Student: The target is a potassium channel family protein from Acidimicrobiales, possibly just one domain of it: METTSDEPKGEELAGATSGVWERRSTSVVSGLAAGTLLTGTVVYHLLEDWSWVDSLYFSVVTLATVGYGDLAPTTDLSKLFTVVYLVSGMSLLAAYFNEVMKRRERRAAKRSSRR

The starting design is a 73-residue minibinder: NIPKFAAYLDIFGLKILLEILKEKLEEVKKEKKEKGDSEEVEEEEEKIKQKIKIVEGLIKFQNFNLEQVEELE

How does it sit?

Tutor: Two binder helices lie against a largely hydrophobic, helical surface. In helix 1, I2, A6 and L9 cover the target between V84 and L92, while D10, L14 and L17 reach from target T36 to L47. Helix 2 runs along the target from around L46 back to S25. All structures and outcomes here are computed predictions, not laboratory measurements.

Student: What does I2P do, at the start of helix 1, where isoleucine touches target S91?

Tutor: Predicted binding is essentially unchanged. Proline keeps that contact, and is probably tolerated because a helix's first turn does not need its backbone NH.

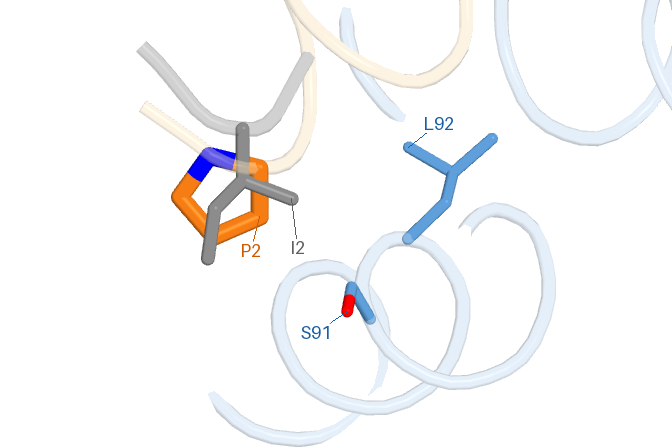
I2P near target S91 and L92, with the old side chain gray, the new one orange and target residues blue. In every panel, a dashed line is a polar contact in that particular model; the text goes by what most predictions agree on, which may be fewer bonds.

Student: And L17T? That leucine rests on target V43 and L47.

Tutor: The predicted effect is neutral. Threonine meets target L46 instead, perhaps offsetting the lost packing.

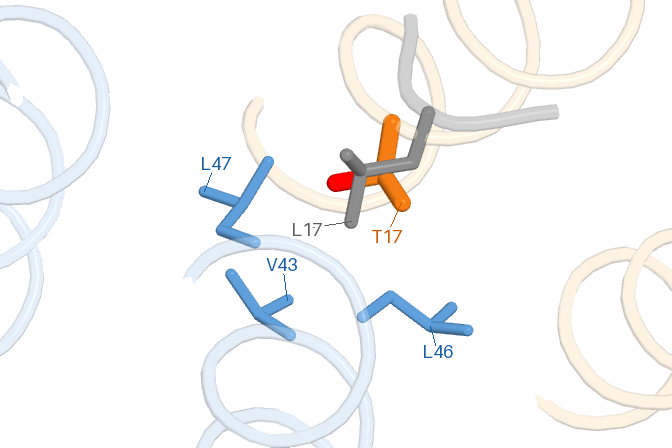
L17T beside target V43, L46 and L47.

Student: Next come D10H and L66I. D10 hydrogen-bonds to target T36 and touches T39, while L66, in helix 2, grazes target L32.

Tutor: This mutant performs about the same in silico. Histidine lies against both threonines and hydrogen-bonds to target S88, apparently trading one polar contact for another. Binder I66 has no lasting partner.

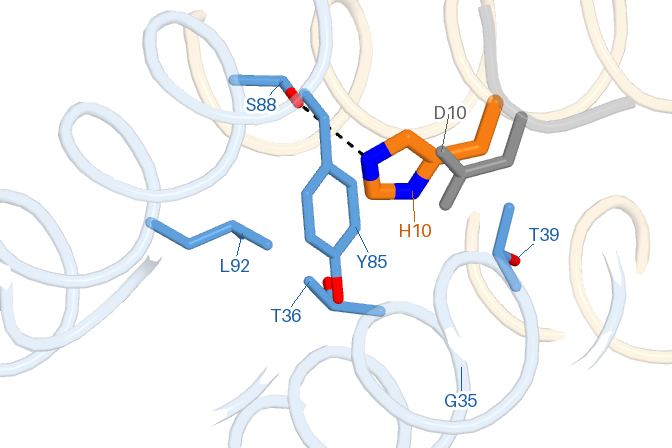
D10H among target T36, T39, Y85 and S88.

Student: What about L66M alone, at that marginal contact with target L32?

Tutor: The modelled interaction holds level. Methionine makes no stable contact either, suggesting this position contributes little.

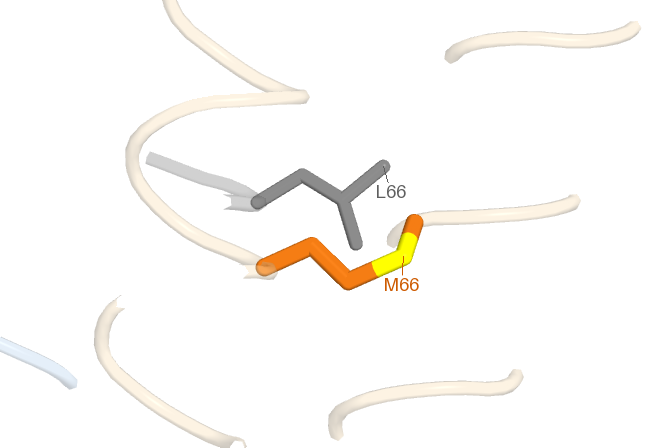
L66M, with no target residue near enough to draw.

Student: Q62H replaces a helix 2 glutamine lying over target G35. What follows?

Tutor: Predicted binding stays about the same. Histidine keeps that contact and adds a hydrogen bond to target T39, which seems insufficient by itself.

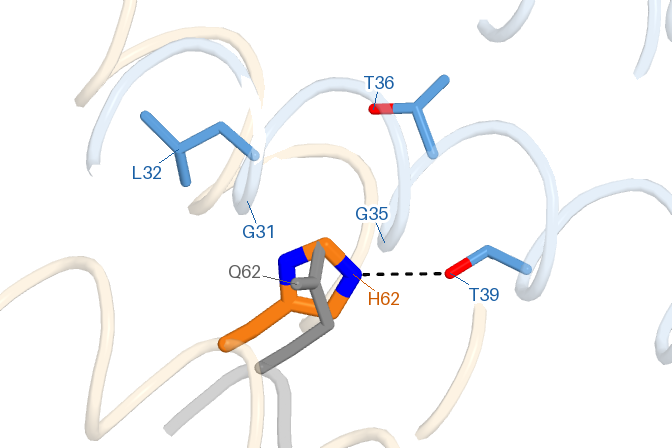
Q62H facing target G35, T36 and T39.

Student: How about I2V with I20L? In helix 1, I2 touches target S91 and I20 brushes target L77.

Tutor: The predicted effect is neutral, so the starting design remains the current lead. Valine adds target A95 to its contacts, and leucine still only skims L77. Both substitutions may be too conservative to matter.

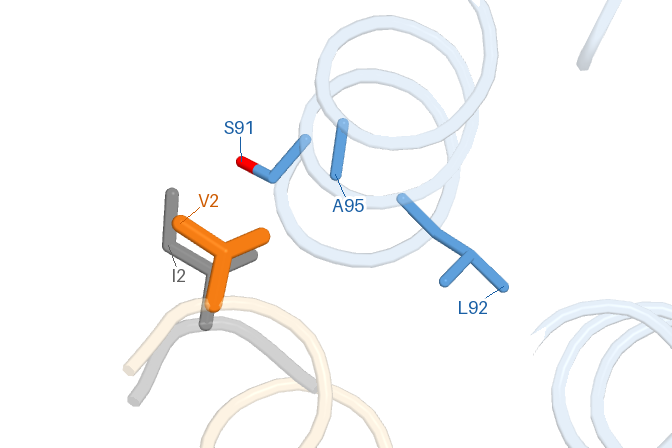
I2V near target S91, L92 and A95.

Student: Then L17V with Q62W, where leucine touches target V43 and L47, and glutamine target G35?

Tutor: The modelled interface improves, and this mutant becomes the current lead. Valine contacts target L47, L77 and F81. Tryptophan covers target L32, G35 and T36 and hydrogen-bonds to T39. Elsewhere, binder K51 gains a hydrogen bond to the target backbone and binder N65 loses one. A broad ring plausibly fills the space above the target's glycine better than glutamine or histidine, but neither substitution can be credited alone.

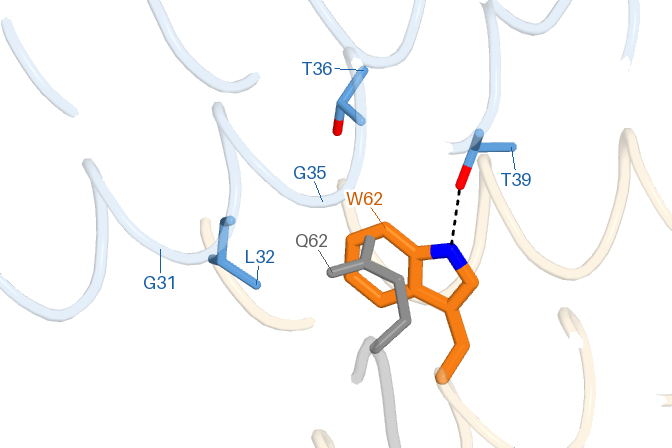
Q62W facing target L32, G35, T36 and T39.

Student: From there, what about L9M and L58A? L9 lies on target V84, V87 and S88, and L58, in helix 2, on target V42.

Tutor: The mutant underperforms in silico, and its placement is too uncertain to read contacts from. Alanine may remove useful packing, or methionine may fit less well.

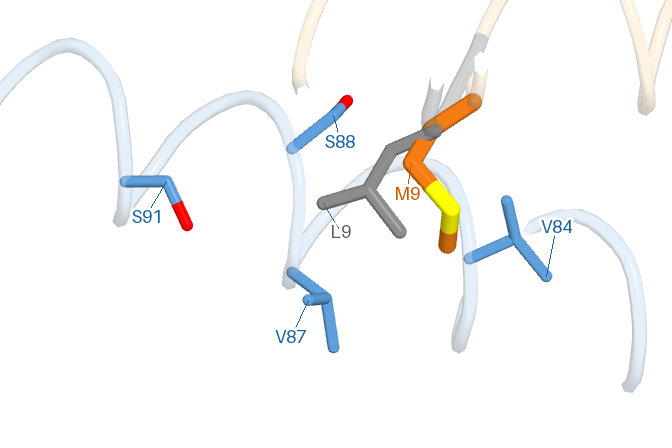
L9M beside target V84, V87 and S88.

Student: And D10P with K51F? D10 now hydrogen-bonds to target T36 and S88. K51, in helix 2, leans on target L46 and bonds to its backbone.

Tutor: Predicted binding is greatly reduced, with no reliable arrangement of the complex. Proline probably disturbs helix 1, and a phenylalanine side chain cannot supply lysine's hydrogen bond. Either could be responsible.

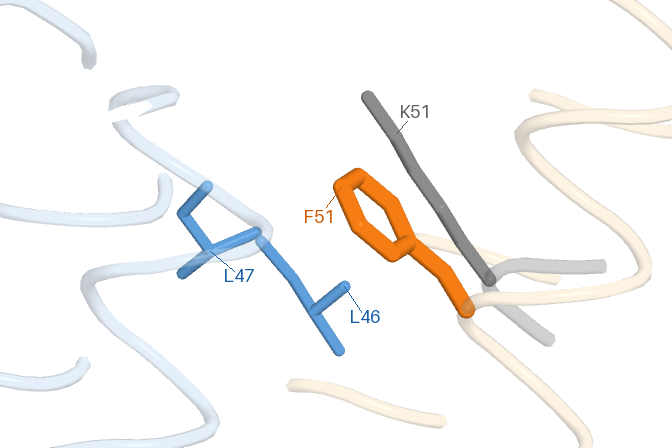
K51F next to target L46 and L47.

Student: What happens with L14Y and V17P? L14 touches target T39, and V17 target L47, L77 and F81.

Tutor: The modelled interaction gets much weaker, and the binder's position is unresolved. Tyrosine may crowd the interface, while proline within a helix removes a backbone hydrogen bond and could bend it.

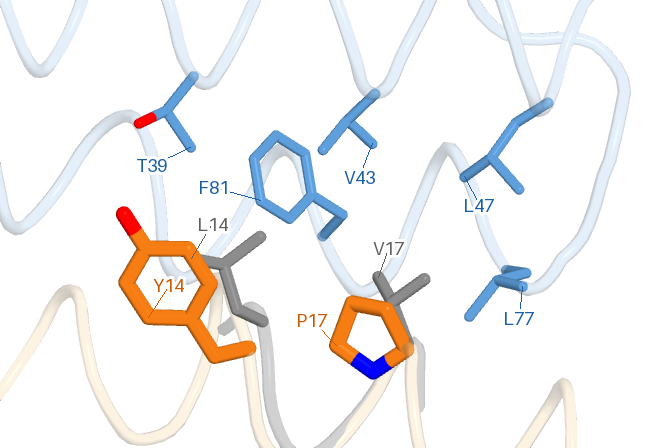
L14Y and V17P laid onto the earlier design's pose, near target T39, V43, L47, L77 and F81.

Student: Next are F5M and K51A. F5, in helix 1, touches target S91, and K51 holds target L46.

Tutor: The predicted effect is negative, and no dependable contacts emerge. Losing the aromatic ring, the lysine's hydrogen bond or both could explain it.

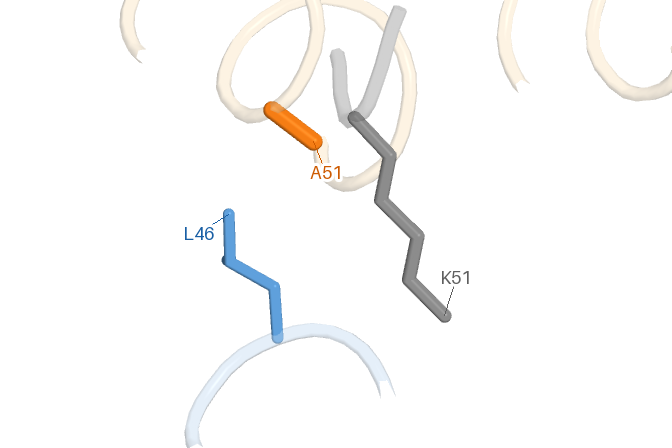
K51A next to target L46.

Student: And K51I with W62M, changing that same lysine and the tryptophan over target L32, G35, T36 and T39?

Tutor: The modelled interface deteriorates sharply, leaving no trustworthy placement. Both side-chain hydrogen bond donors disappear, along with the broad ring. Hydrophobicity alone seems inadequate for this pair.

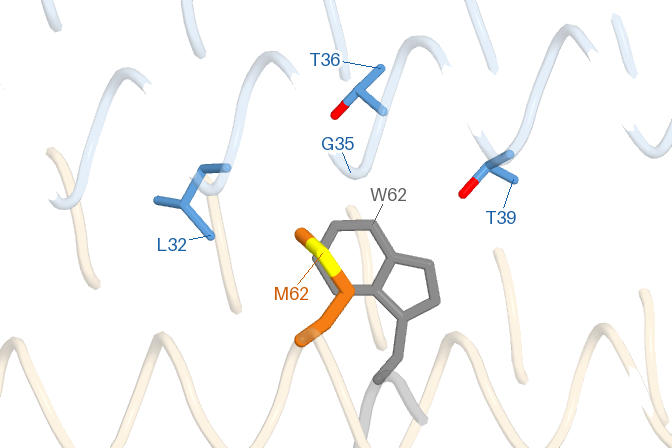
W62M facing target L32, G35, T36 and T39.

Student: What about D10M alone, replacing the aspartate bonded to target T36 and S88?

Tutor: Predicted binding is greatly improved, making this the current lead. Methionine settles against target T39, Y85 and S88, and binder E71 gains a salt bridge to target R24. Burying aspartate's charge probably costs more than its hydrogen bonds repay. A flexible, nonpolar chain avoids that cost, whereas histidine remains polar and proline suits a helix poorly.

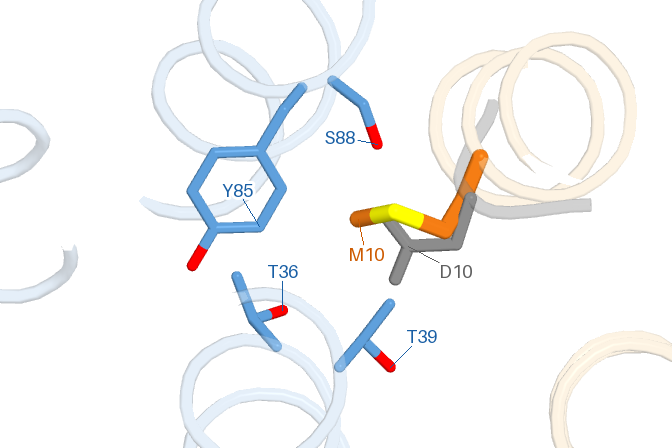
D10M among target T36, T39, Y85 and S88.

Student: P3F changes a proline early in helix 1 that touches target A95. How does it fare?

Tutor: It underperforms in silico. Phenylalanine reaches target V29, L32 and L92 as well as A95, so the contacts do not explain the decline.

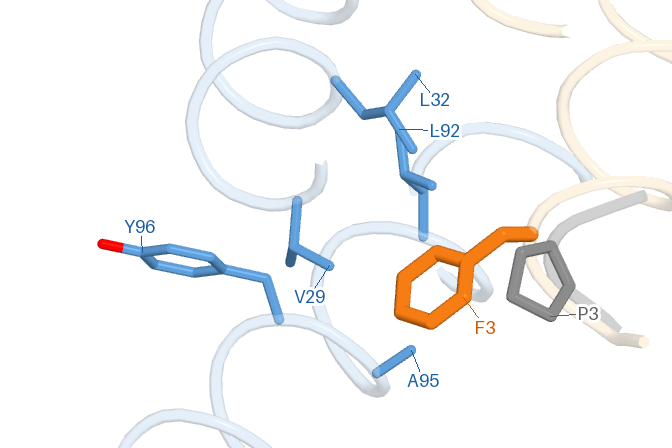
P3F near target V29, L32, L92 and A95.

Student: And I2T with A6T? I2 touches target S91. A6 sits against target S88 and L92, its backbone hydrogen-bonding to that serine.

Tutor: The modelled interaction gets weaker. Binder T2 adds target A95, while binder T6 bonds to the backbone of target S88 but loses L92. The salt bridge to target R24 also goes. A branched, polar residue may fit poorly at position 6, though the substitutions are not separated.

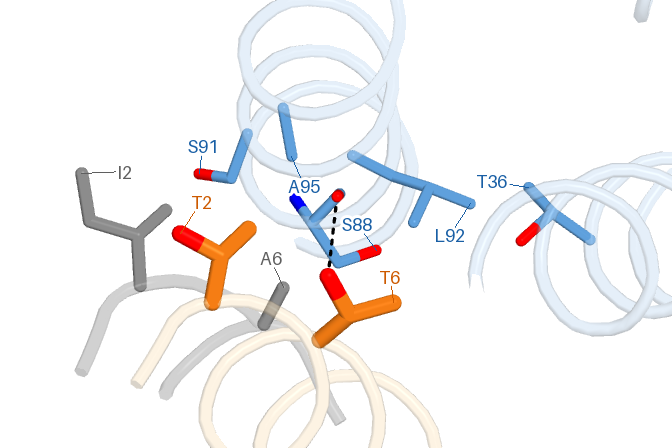
A6T and I2T near target S88, S91, L92 and A95.

Student: What of I20G with I54T? I20 now rests on target L77, and I54, in helix 2, on target L46.

Tutor: This mutant outperforms the current lead in silico and replaces it. Glycine hardly reaches L77, and threonine keeps L46. Binder F12 regains target V84, and binder W62 regains target L32. Smaller side chains might let the helices settle differently, but which substitution helps is unknown.

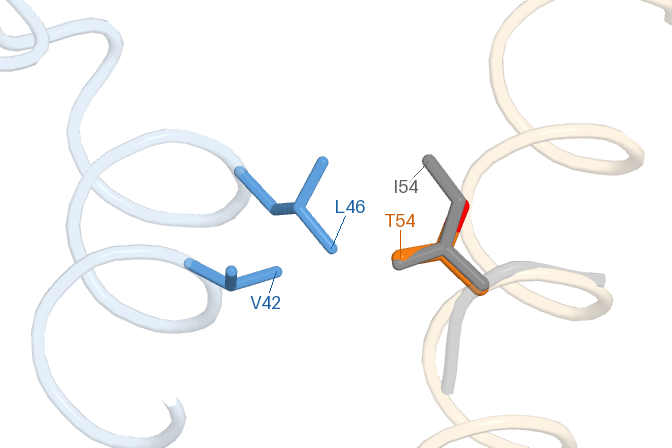
I54T beside target V42 and L46.

Student: Next, A6E and Q68N. A6 sits against target S88 and L92, and Q68, in helix 2, against target V28.

Tutor: The predicted effect is strongly negative. Glutamate contacts target S88, S91 and L92, bonding to the backbone of the last, while asparagine has no consistent partner. Binder W62 loses target L92, and the salt bridge to target R24 breaks. A larger, charged residue in alanine's snug site is a plausible cause, though Q68N may contribute.

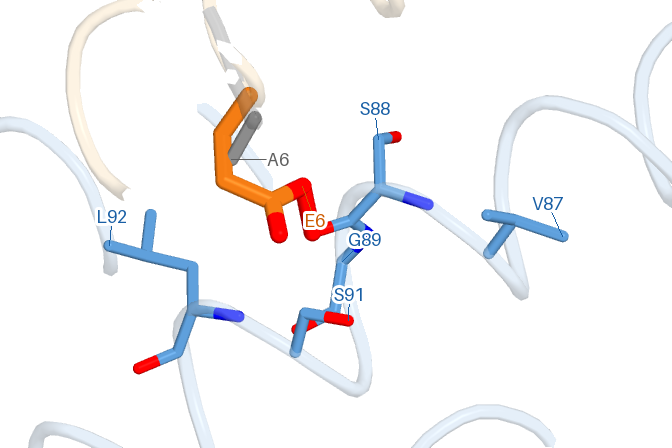
A6E beside target S88, S91 and L92.

Student: How about A7V, at a helix 1 alanine without a regular target contact?

Tutor: Predicted binding is about unchanged. Valine picks up target L32 while binder I2 loses target S91, possibly an even trade.

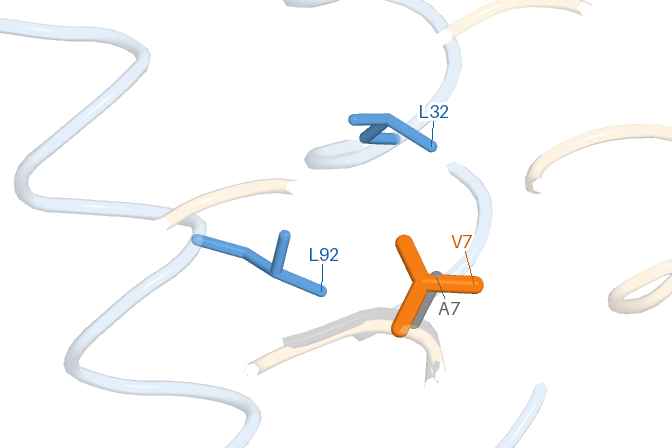
A7V near target L32 and L92.

Student: And L72N? That leucine, at the end of helix 2, touches target W21, R24, S25 and V28.

Tutor: The modelled interface deteriorates. Asparagine only grazes target R24, binder Q68 loses target V28, and binder E71 loses its salt bridge. Leucine's nonpolar bulk probably holds this end of the helix down.

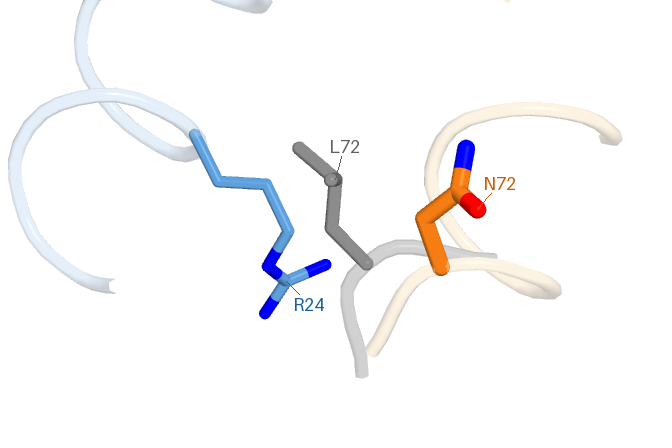
L72N near target R24, with the old binder laid onto the new pose.

Student: Which design is best overall?

Tutor: The one carrying D10M, L17V, I20G, I54T and Q62W, whose interface is confidently modelled and whose predicted binding is greatly improved over the start: NIPKFAAYLMIFGLKIVLEGLKEKLEEVKKEKKEKGDSEEVEEEEEKIKQKIKTVEGLIKFWNFNLEQVEELE

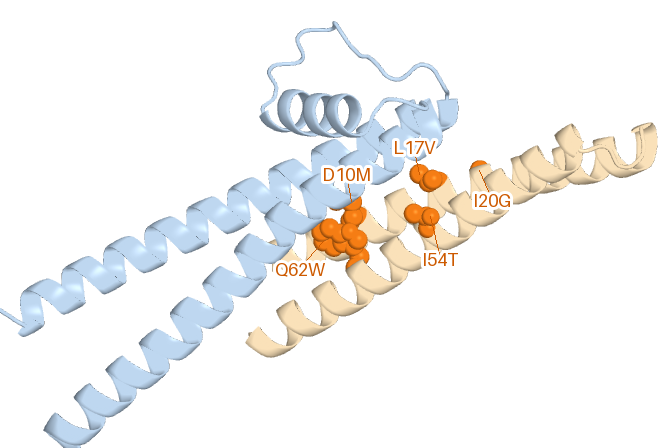
The whole final complex, with the target pale blue, the binder pale orange and side chains that differ from the start as orange spheres.

Student: So what does this target want from a binder?

Tutor: The predictions favor two intact helices with a mostly nonpolar face. The clearest preference is for flexible, uncharged methionine at binder position 10, against target T36, T39 and Y85. Single substitutions also support leucine at 72, near target W21 and V28, and proline over phenylalanine at 3.

Paired substitutions give less certain support to a small residue at binder position 6, leucines at 9, 14 and 58, valine at 17, lysine at 51 for the backbone of target L46, and tryptophan at 62 over target G35. Binder positions 2, 7 and 66 tolerate some variation, and 20 and 54 need no bulk.

The predictions argue against burying charge at binder position 10, or probably at 6, placing proline in the middle of helix 1, and making position 72 small and polar. Extra contacts alone do not ensure a stronger modelled interaction.